Client: The target is a DUF3168 domain-containing protein from Hyphomicrobiales: MADPVFELQGAIITRLRATPAVTALVPAERIRDIPNATWTNVDYISVGPSNFMPDDYDCVDGGEVMIQFDCWSVTGLATVRAIADALRVATRDWVPALATNRVVSFSHWRTDYIRNPPINQASVRFTAIIDAI

The starting nanobody is: QVQLQESGGGLVQAGGSLRLSCAASGNIFNIYYMGWYRQAPGKEREFVAGIFAYGITVYADSVKGRFTISRDNAKNTVYLQMNSLKPEDTAVYYCAVDRITDDGDSPAEHYWGQGTQVTVSS

Predicted complex (target, then binder):
Amino acid sequence: MADPVFELQGAIITRLRATPAVTALVPAERIRDIPNATWTNVDYISVGPSNFMPDDYDCVDGGEVMIQFDCWSVTGLATVRAIADALRVATRDWVPALATNRVVSFSHWRTDYIRNPPINQASVRFTAIIDAI
Amino acid sequence: QVQLQESGGGLVQAGGSLRLSCAASGNIFNIYYMGWYRQAPGKEREFVAGIFAYGITVYADSVKGRFTISRDNAKNTVYLQMNSLKPEDTAVYYCAVDRITDDGDSPAEHYWGQGTQVTVSS
């Protein structure tokens, strides 16, 4: 059974890259785990911190995932808000299908907007419940 | 289901203009985003222009100042006014729509048109 955080990360990236509203704001090649070091004046989406909290109370395998996606914009705060909103809409009511893990639920949990001139940041956090198979 | 019909493509000389239309029909409530993409032979599909329900428009750098996107909500139609056309603008132009479902039980849906050819001769 593969790491549920890694599988969930990949499923989210795939969905974002396939969503027209997202790719209007951030091209698919700028939606990835680790940003390209040469991206100095472009808008992009990268993977932020994550965790997995196992439910070992009664069960061996299930748990809760938190995963963060970071939206970055040099254009302005309104642009980074639009990117974060597009992420939230793209994933609304969506339950990822993973290769080796079963997702019971998946939802947007929180978005934080961070002023860090000259770049603007939104941290978009999701939670998922992973079922033991 | 949403059906998309593009029109307005054709052959035009460099420096000319065309206006593309994309009419959405079917389940058209809660359309969140409408946009235009293009694909030239041997290239990947690229973003051209988009308009969000909340009024923000976005343009690719290569078309800023030459192309204008607009939306007629009464007709559920998005338009792309293309001015000062260049041979580099030659491509199949596709309309795309993102729709939010109205009951919160289904994921957002993405729809693509069949495309309309734009050819700009020198």

Consultant: Every structure and every effect on binding here is predicted by a model rather than measured.

Client: With residues numbered sequentially, the first step mutates the nanobody with Y32N+V58I+S106T+A108E. What happens?

Consultant: The modelled interface deteriorates sharply. Originally, the binder's Tyr32 in CDR1 rests against target Ala21 and Val89 and hydrogen-bonds to Asp85. Binder Ala108 bonds through its backbone to target Arg15, while the binder's Val58 and Ser106 only graze the surface. The variant has no reliable placement, and no single mutation can be blamed.

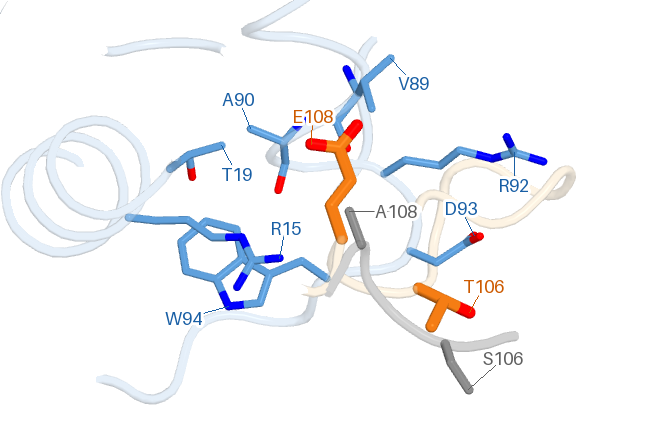
A108E and S106T are overlaid on the earlier pose near target Arg15, Arg92 and Asp93, with old side chains gray, new ones orange and target residues blue. Throughout, dashed lines are the polar contacts of just the one model drawn; the text follows the consensus of the predictions, so the two can differ.

Client: What about Y32N alone?

Consultant: It is predicted to be deleterious, and the binding pose becomes uncertain. Asparagine can form hydrogen bonds, but it is probably too short and polar to cover target Ala21 and Val89 while reaching Asp85.

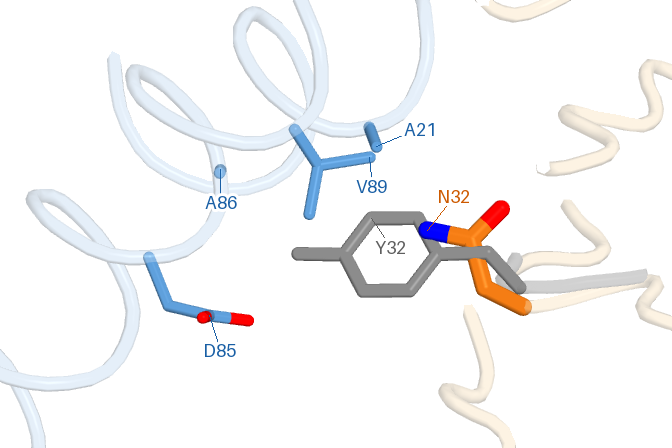
Y32N is shown with target Ala21, Asp85, Ala86 and Val89.

Client: How does R99K, in CDR3, fare?

Consultant: It scores above the starting nanobody and becomes the best design so far. The positive charge is preserved, and neither side chain holds a lasting contact with the target, so the contacts do not explain the gain.

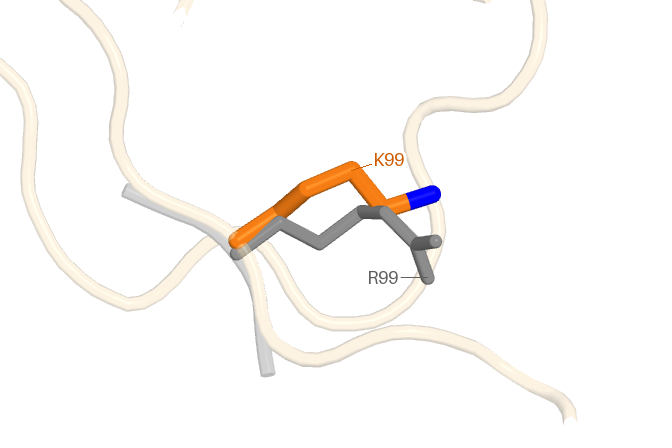
R99K is shown with no target residue near enough to draw.

Client: And A96F on top of that?

Consultant: The predicted effect is negative, so alanine stays. Both residues sit against target Pro20, but with phenylalanine the binder's Tyr37 and Asp98 lose their packing on that proline, and Tyr37 loses a hydrogen bond to target Thr23. The ring may crowd its neighbours away, even though binder Tyr32 regains a bond to target Asp85 that the R99K design lacks.

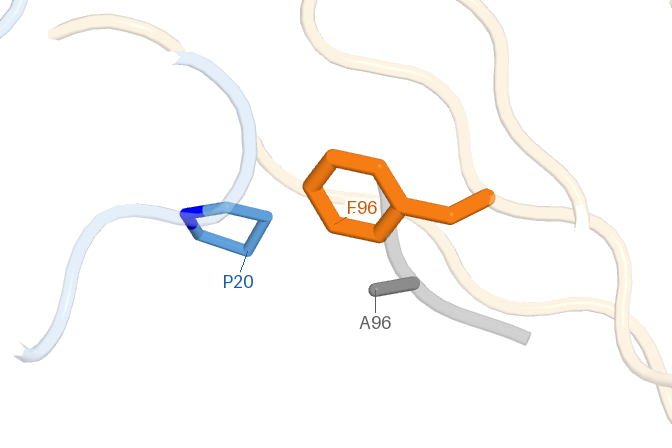
A96F is shown beside target Pro20.

Client: What does P107G do?

Consultant: The modelled interaction gets much weaker. The binder's Pro107 lies against target Asp93 and Trp94, whereas glycine only brushes Arg92 and Asp93. Removing the ring costs packing surface and probably loosens CDR3, with apparently nothing in this version of the loop to compensate.

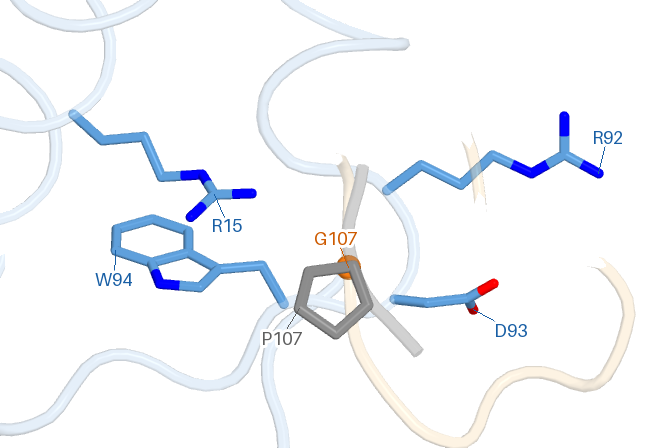
P107G is shown with target Arg92, Asp93 and Trp94.

Client: Next comes Y33M+A96E+D105G+P107I.

Consultant: That scores far below the best design so far, with no dependable pose. It removes the binder's Tyr33 ring from target Pro20, Ala21 and Ala24, and introduces a charge where binder Ala96 meets that same proline. It also replaces the binder's Pro107 and loosely engaged Asp105, both near target Asp93. Any of these could contribute.

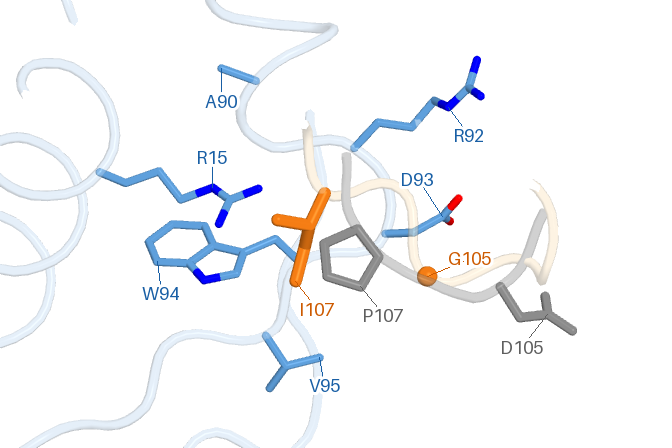
P107I and D105G are overlaid on the earlier pose near target Arg92, Asp93 and Trp94.

Client: What about F52P, in CDR2?

Consultant: It is predicted to be strongly deleterious. The binder's Phe52 covers target Ala21 and Leu25, a nonpolar patch on a helix, and the variant cannot be placed with confidence. Proline lacks the aromatic ring's reach and restricts the backbone, so either lost packing or a distorted CDR2 could be responsible.

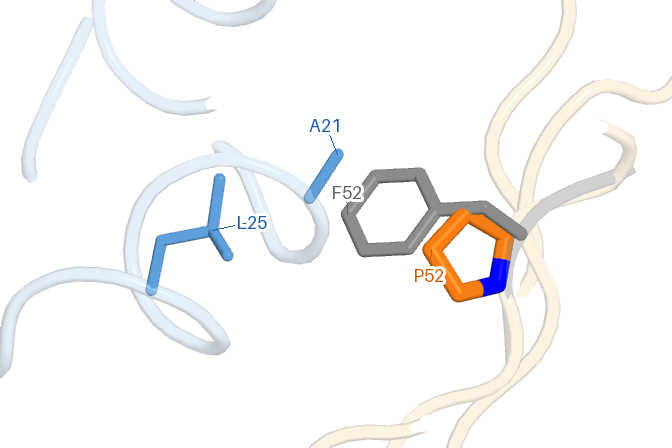
F52P is overlaid on the earlier pose beside target Ala21 and Leu25.

Client: And Y32F+Y54S+D98I+S106I?

Consultant: The predicted effect is strongly negative, and no clear pose emerges. The binder's Asp98 touches target Pro20 and hydrogen-bonds to the Ala21 backbone, a bond an isoleucine side chain cannot make. Elsewhere in the binder, Phe32 keeps the ring but drops the hydroxyl, while Tyr54 and Ser106 have little contact to lose. The Asp98 replacement is a plausible cause, but it is not isolated.

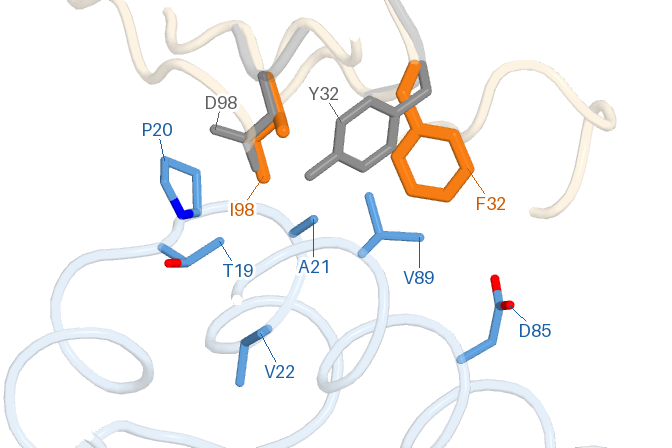
D98I and Y32F are overlaid on the earlier pose near target Pro20, Ala21, Asp85 and Val89.

Client: How does Y32D+F52W+D98Y+P107D turn out?

Consultant: The modelled interface deteriorates badly, leaving the placement unresolved. The binder's Tyr32, Phe52 and Asp98 all converge on target Ala21, and here one becomes charged while two grow, which may spoil a close fit. Binder Pro107 also becomes an acid where it neighbours the target's acidic Asp93.

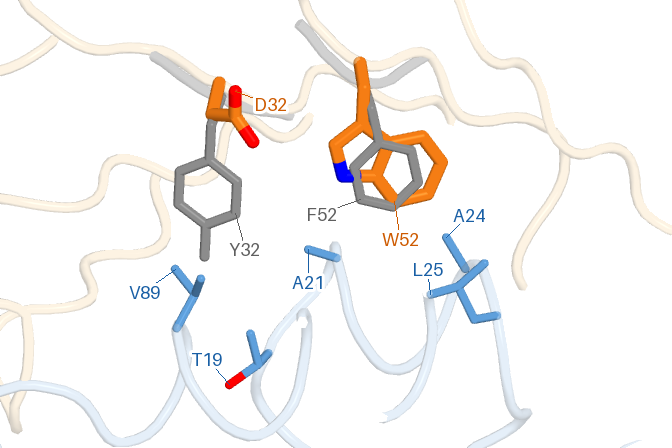
F52W and Y32D are overlaid on the earlier pose near target Ala21, Leu25 and Val89.

Client: What follows from Y33M+D98Y+D105N+S106R?

Consultant: A much weaker modelled interaction, without a trustworthy pose. The binder gives up both the Tyr33 ring and the Asp98 carboxylate around target Pro20 and Ala21. That seems more costly than changing its lightly engaged Asp105 and Ser106, though the effects cannot be separated.

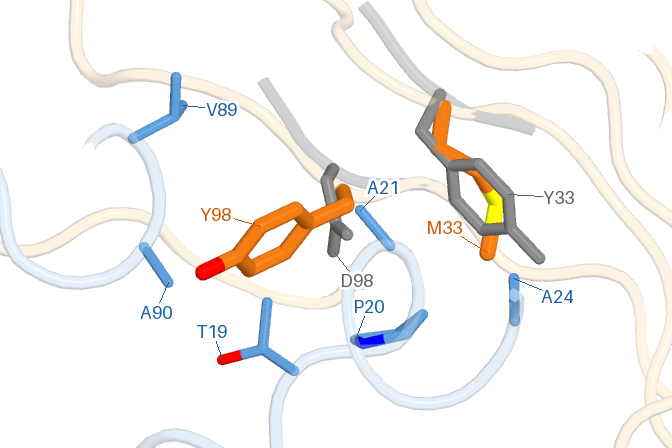
D98Y and Y33M are overlaid on the earlier pose near target Pro20, Ala21 and Ala24.

Client: And Y33S+F52S+D105S+S106A?

Consultant: It scores far below the best design so far and finds no settled position. The binder's Tyr33 and Phe52 together cover target Pro20, Ala21, Ala24 and Leu25. Small polar serines would probably leave that surface bare, although the accompanying CDR3 mutations may also matter.

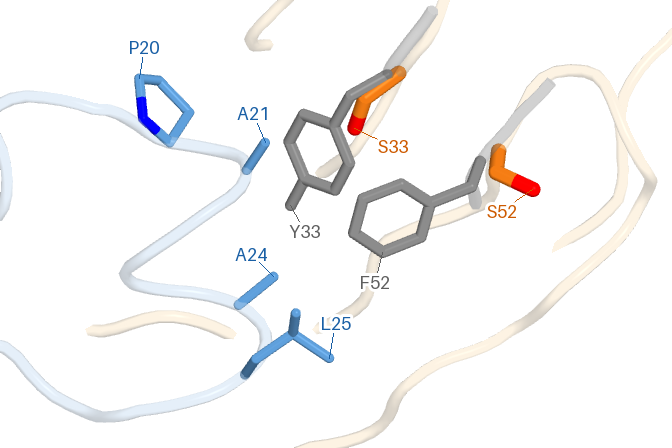
Y33S and F52S are overlaid on the earlier pose beside target Pro20, Ala21, Ala24 and Leu25.

Client: What does A108L do?

Consultant: The modelled interface improves greatly, and the mutation joins R99K in the best design so far. Where binder Ala108 offers a backbone hydrogen bond to target Arg15, leucine instead presses against target Val89. Binder Tyr32 also recovers its bond to target Asp85. These gains appear to outweigh the loss of the binder's Tyr37 and Ala96 contacts with target Pro20, and of the Tyr37 bond to target Thr23.

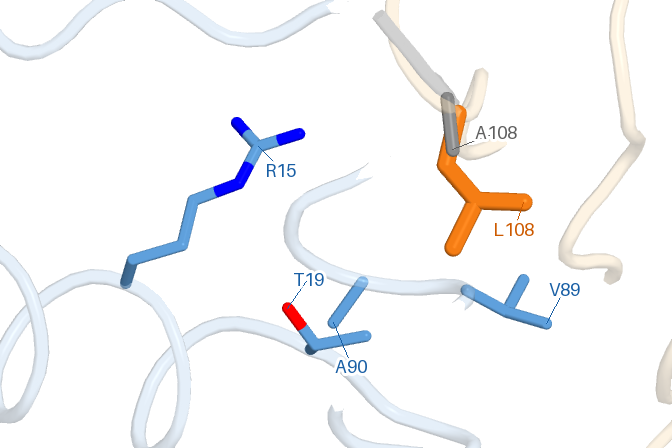
A108L is shown with target Arg15, Thr19, Val89 and Ala90.

Client: Next is F52A+I100Y+D105H+L108W.

Consultant: The combination is predicted to be highly deleterious, with no credible pose. Alanine strips away the binder's Phe52 ring, while its Ile100 and Leu108, both against target Val89, become bulky aromatics that may not fit. Binder Asp105 has only a glancing contact to lose. A gap on one side and crowding on the other is a reasonable guess.

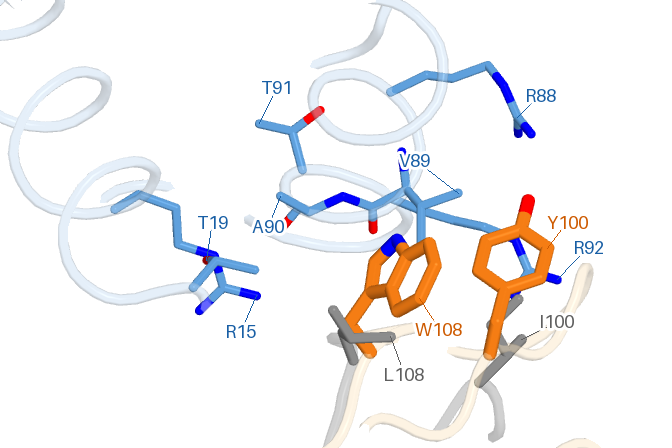
L108W and I100Y are overlaid on the earlier pose near target Arg15, Val89 and Arg92.

Client: How about I56M, in CDR2?

Consultant: It is predicted to be neutral and is not kept. The binder's Ile56 skims target Ala78 and Ala82, whereas methionine settles against Ala82. Binder Tyr37 and Ala96 also return to target Pro20, but these added contacts bring no clear advantage.

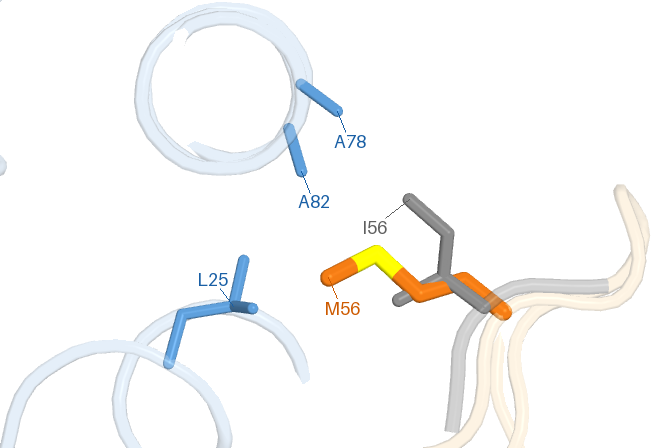
I56M is shown with target Leu25, Ala78 and Ala82.

Client: And G104D?

Consultant: The modelled interaction is essentially unchanged, so glycine stays. Binder Gly104 hardly meets target Arg92 and Asp93. Aspartate forms a salt bridge with that arginine but also approaches the negative Asp93, so attraction and repulsion may cancel.

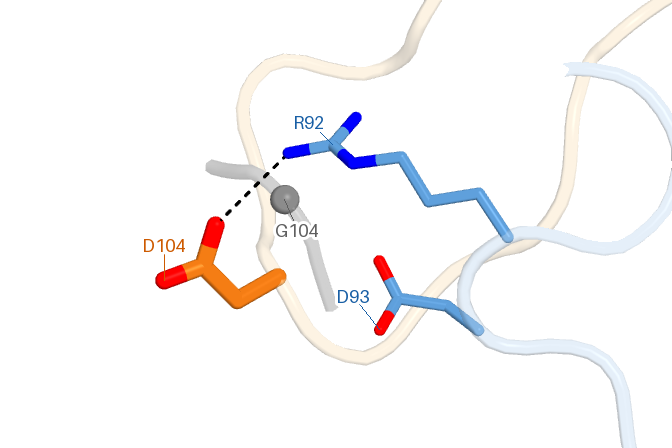
G104D is shown with target Arg92 and Asp93.

Client: What happens with I56F+D102Y+S106N+P107G?

Consultant: The predicted effect is positive, and all four are carried forward. Unlike isoleucine, binder Phe56 spreads across target Leu25, Ala78, Thr79 and Ala82. Binder Tyr102 lies against target Arg92, where aspartate has no stable contact. Replacing a barely engaged serine, binder Asn106 hydrogen-bonds to target Arg15 and pairs backbone to backbone with Asp93. Binder Gly107 trades proline's packing on target Trp94 for a backbone bond with Arg92. The binder's Val58 also gains target Ala24 and Leu25, and its Ile100 gains target Arg92.

No mutation can take sole credit. Since P107G alone is strongly deleterious in the earlier prediction, its flexibility may be acceptable only when neighbouring residues support a different loop arrangement.

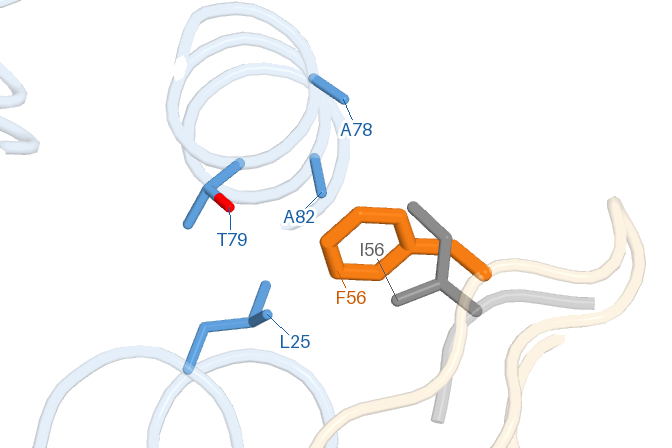
I56F is shown with target Leu25, Ala78, Thr79 and Ala82.

Client: How does Y32H+F56R+V58N+L108F compare?

Consultant: It scores far below the best design so far, and its placement is doubtful. The binder's Phe56 and Val58 become charged and polar, respectively, over the largely nonpolar patch around target Leu25. Its Tyr32 shrinks and its Leu108 grows, both beside target Val89. Either region could account for the drop.

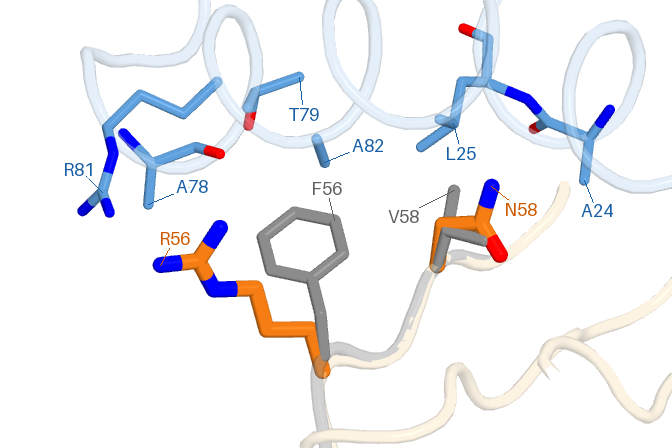
F56R and V58N are overlaid on the earlier pose near target Ala24, Leu25, Ala78 and Ala82.

Client: And Y32I?

Consultant: The modelled interaction gets far weaker. Binder Tyr32 contacts target Ala21, Ala86 and Val89 and hydrogen-bonds to Asp85 and the Ala86 backbone. Isoleucine retains only Val89. The nanobody shifts, its Tyr102 and Gly107 lose their contacts with target Arg92, and its Leu108 leaves target Val89. Hydrophobicity alone seems insufficient here, and tyrosine's reach and hydroxyl may help position the whole binder.

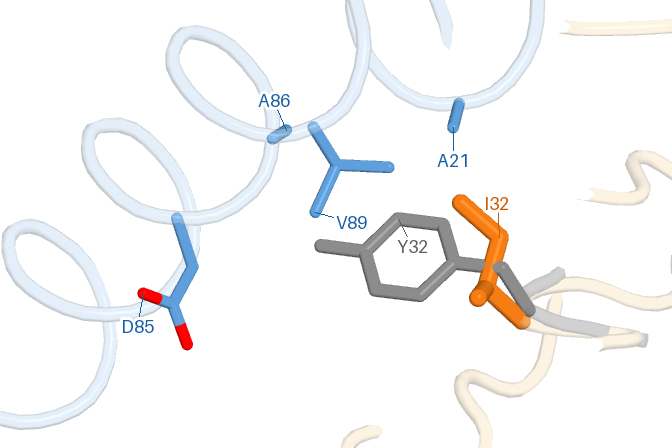
Y32I is shown with target Ala21, Asp85, Ala86 and Val89.

Client: Which design is best overall?

Consultant: The one carrying I56F+R99K+D102Y+S106N+P107G+A108L. It scores far above the start, and its interface is predicted with confidence. Its sequence is: QVQLQESGGGLVQAGGSLRLSCAASGNIFNIYYMGWYRQAPGKEREFVAGIFAYGFTVYADSVKGRFTISRDNAKNTVYLQMNSLKPEDTAVYYCAVDKITYDGDNGLEHYWGQGTQVTVSS

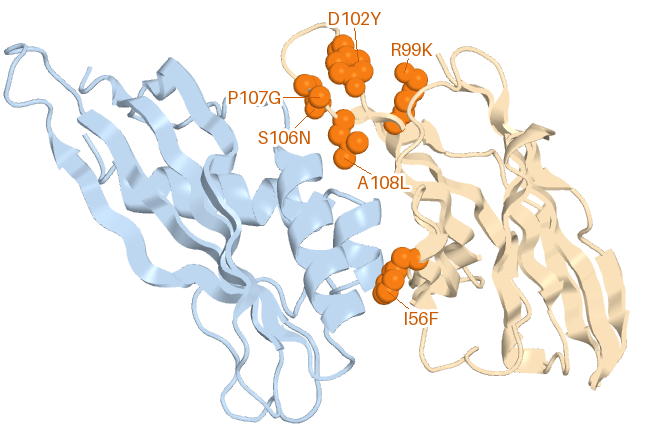
The final complex is shown with the target pale blue, the binder pale orange and side chains that differ from the start as orange spheres.

Client: So what does this target want from a binder?

Consultant: The predictions favor aromatic and aliphatic cover over the target's nonpolar helical surface. Single mutations give the clearest support for three binder residues: Tyr32, with its ring on target Val89 and a hydrogen bond to Asp85; Phe52, over target Ala21 and Leu25; and Leu108, also against target Val89. The binder's Lys99 is favored too, for no evident structural reason.

Combined mutations give more tentative support for the binder's Tyr33 and hydrogen-bonding Asp98 around target Pro20 and Ala21, its nonpolar Phe56 and Val58 around target Leu25, and its Ile100 and Tyr102 against target Arg92. Binder Asn106 and Gly107 add backbone pairing with the target's loop.

The predictions argue against removing the rings at binder positions 32 and 52, placing a bulky ring at 96, or putting glycine at 107 without supporting changes. Charged side chains over the nonpolar patches also look unfavorable, though they appear only in combinations, and a salt bridge to target Arg92 offers little predicted gain when the acid also sits beside Asp93.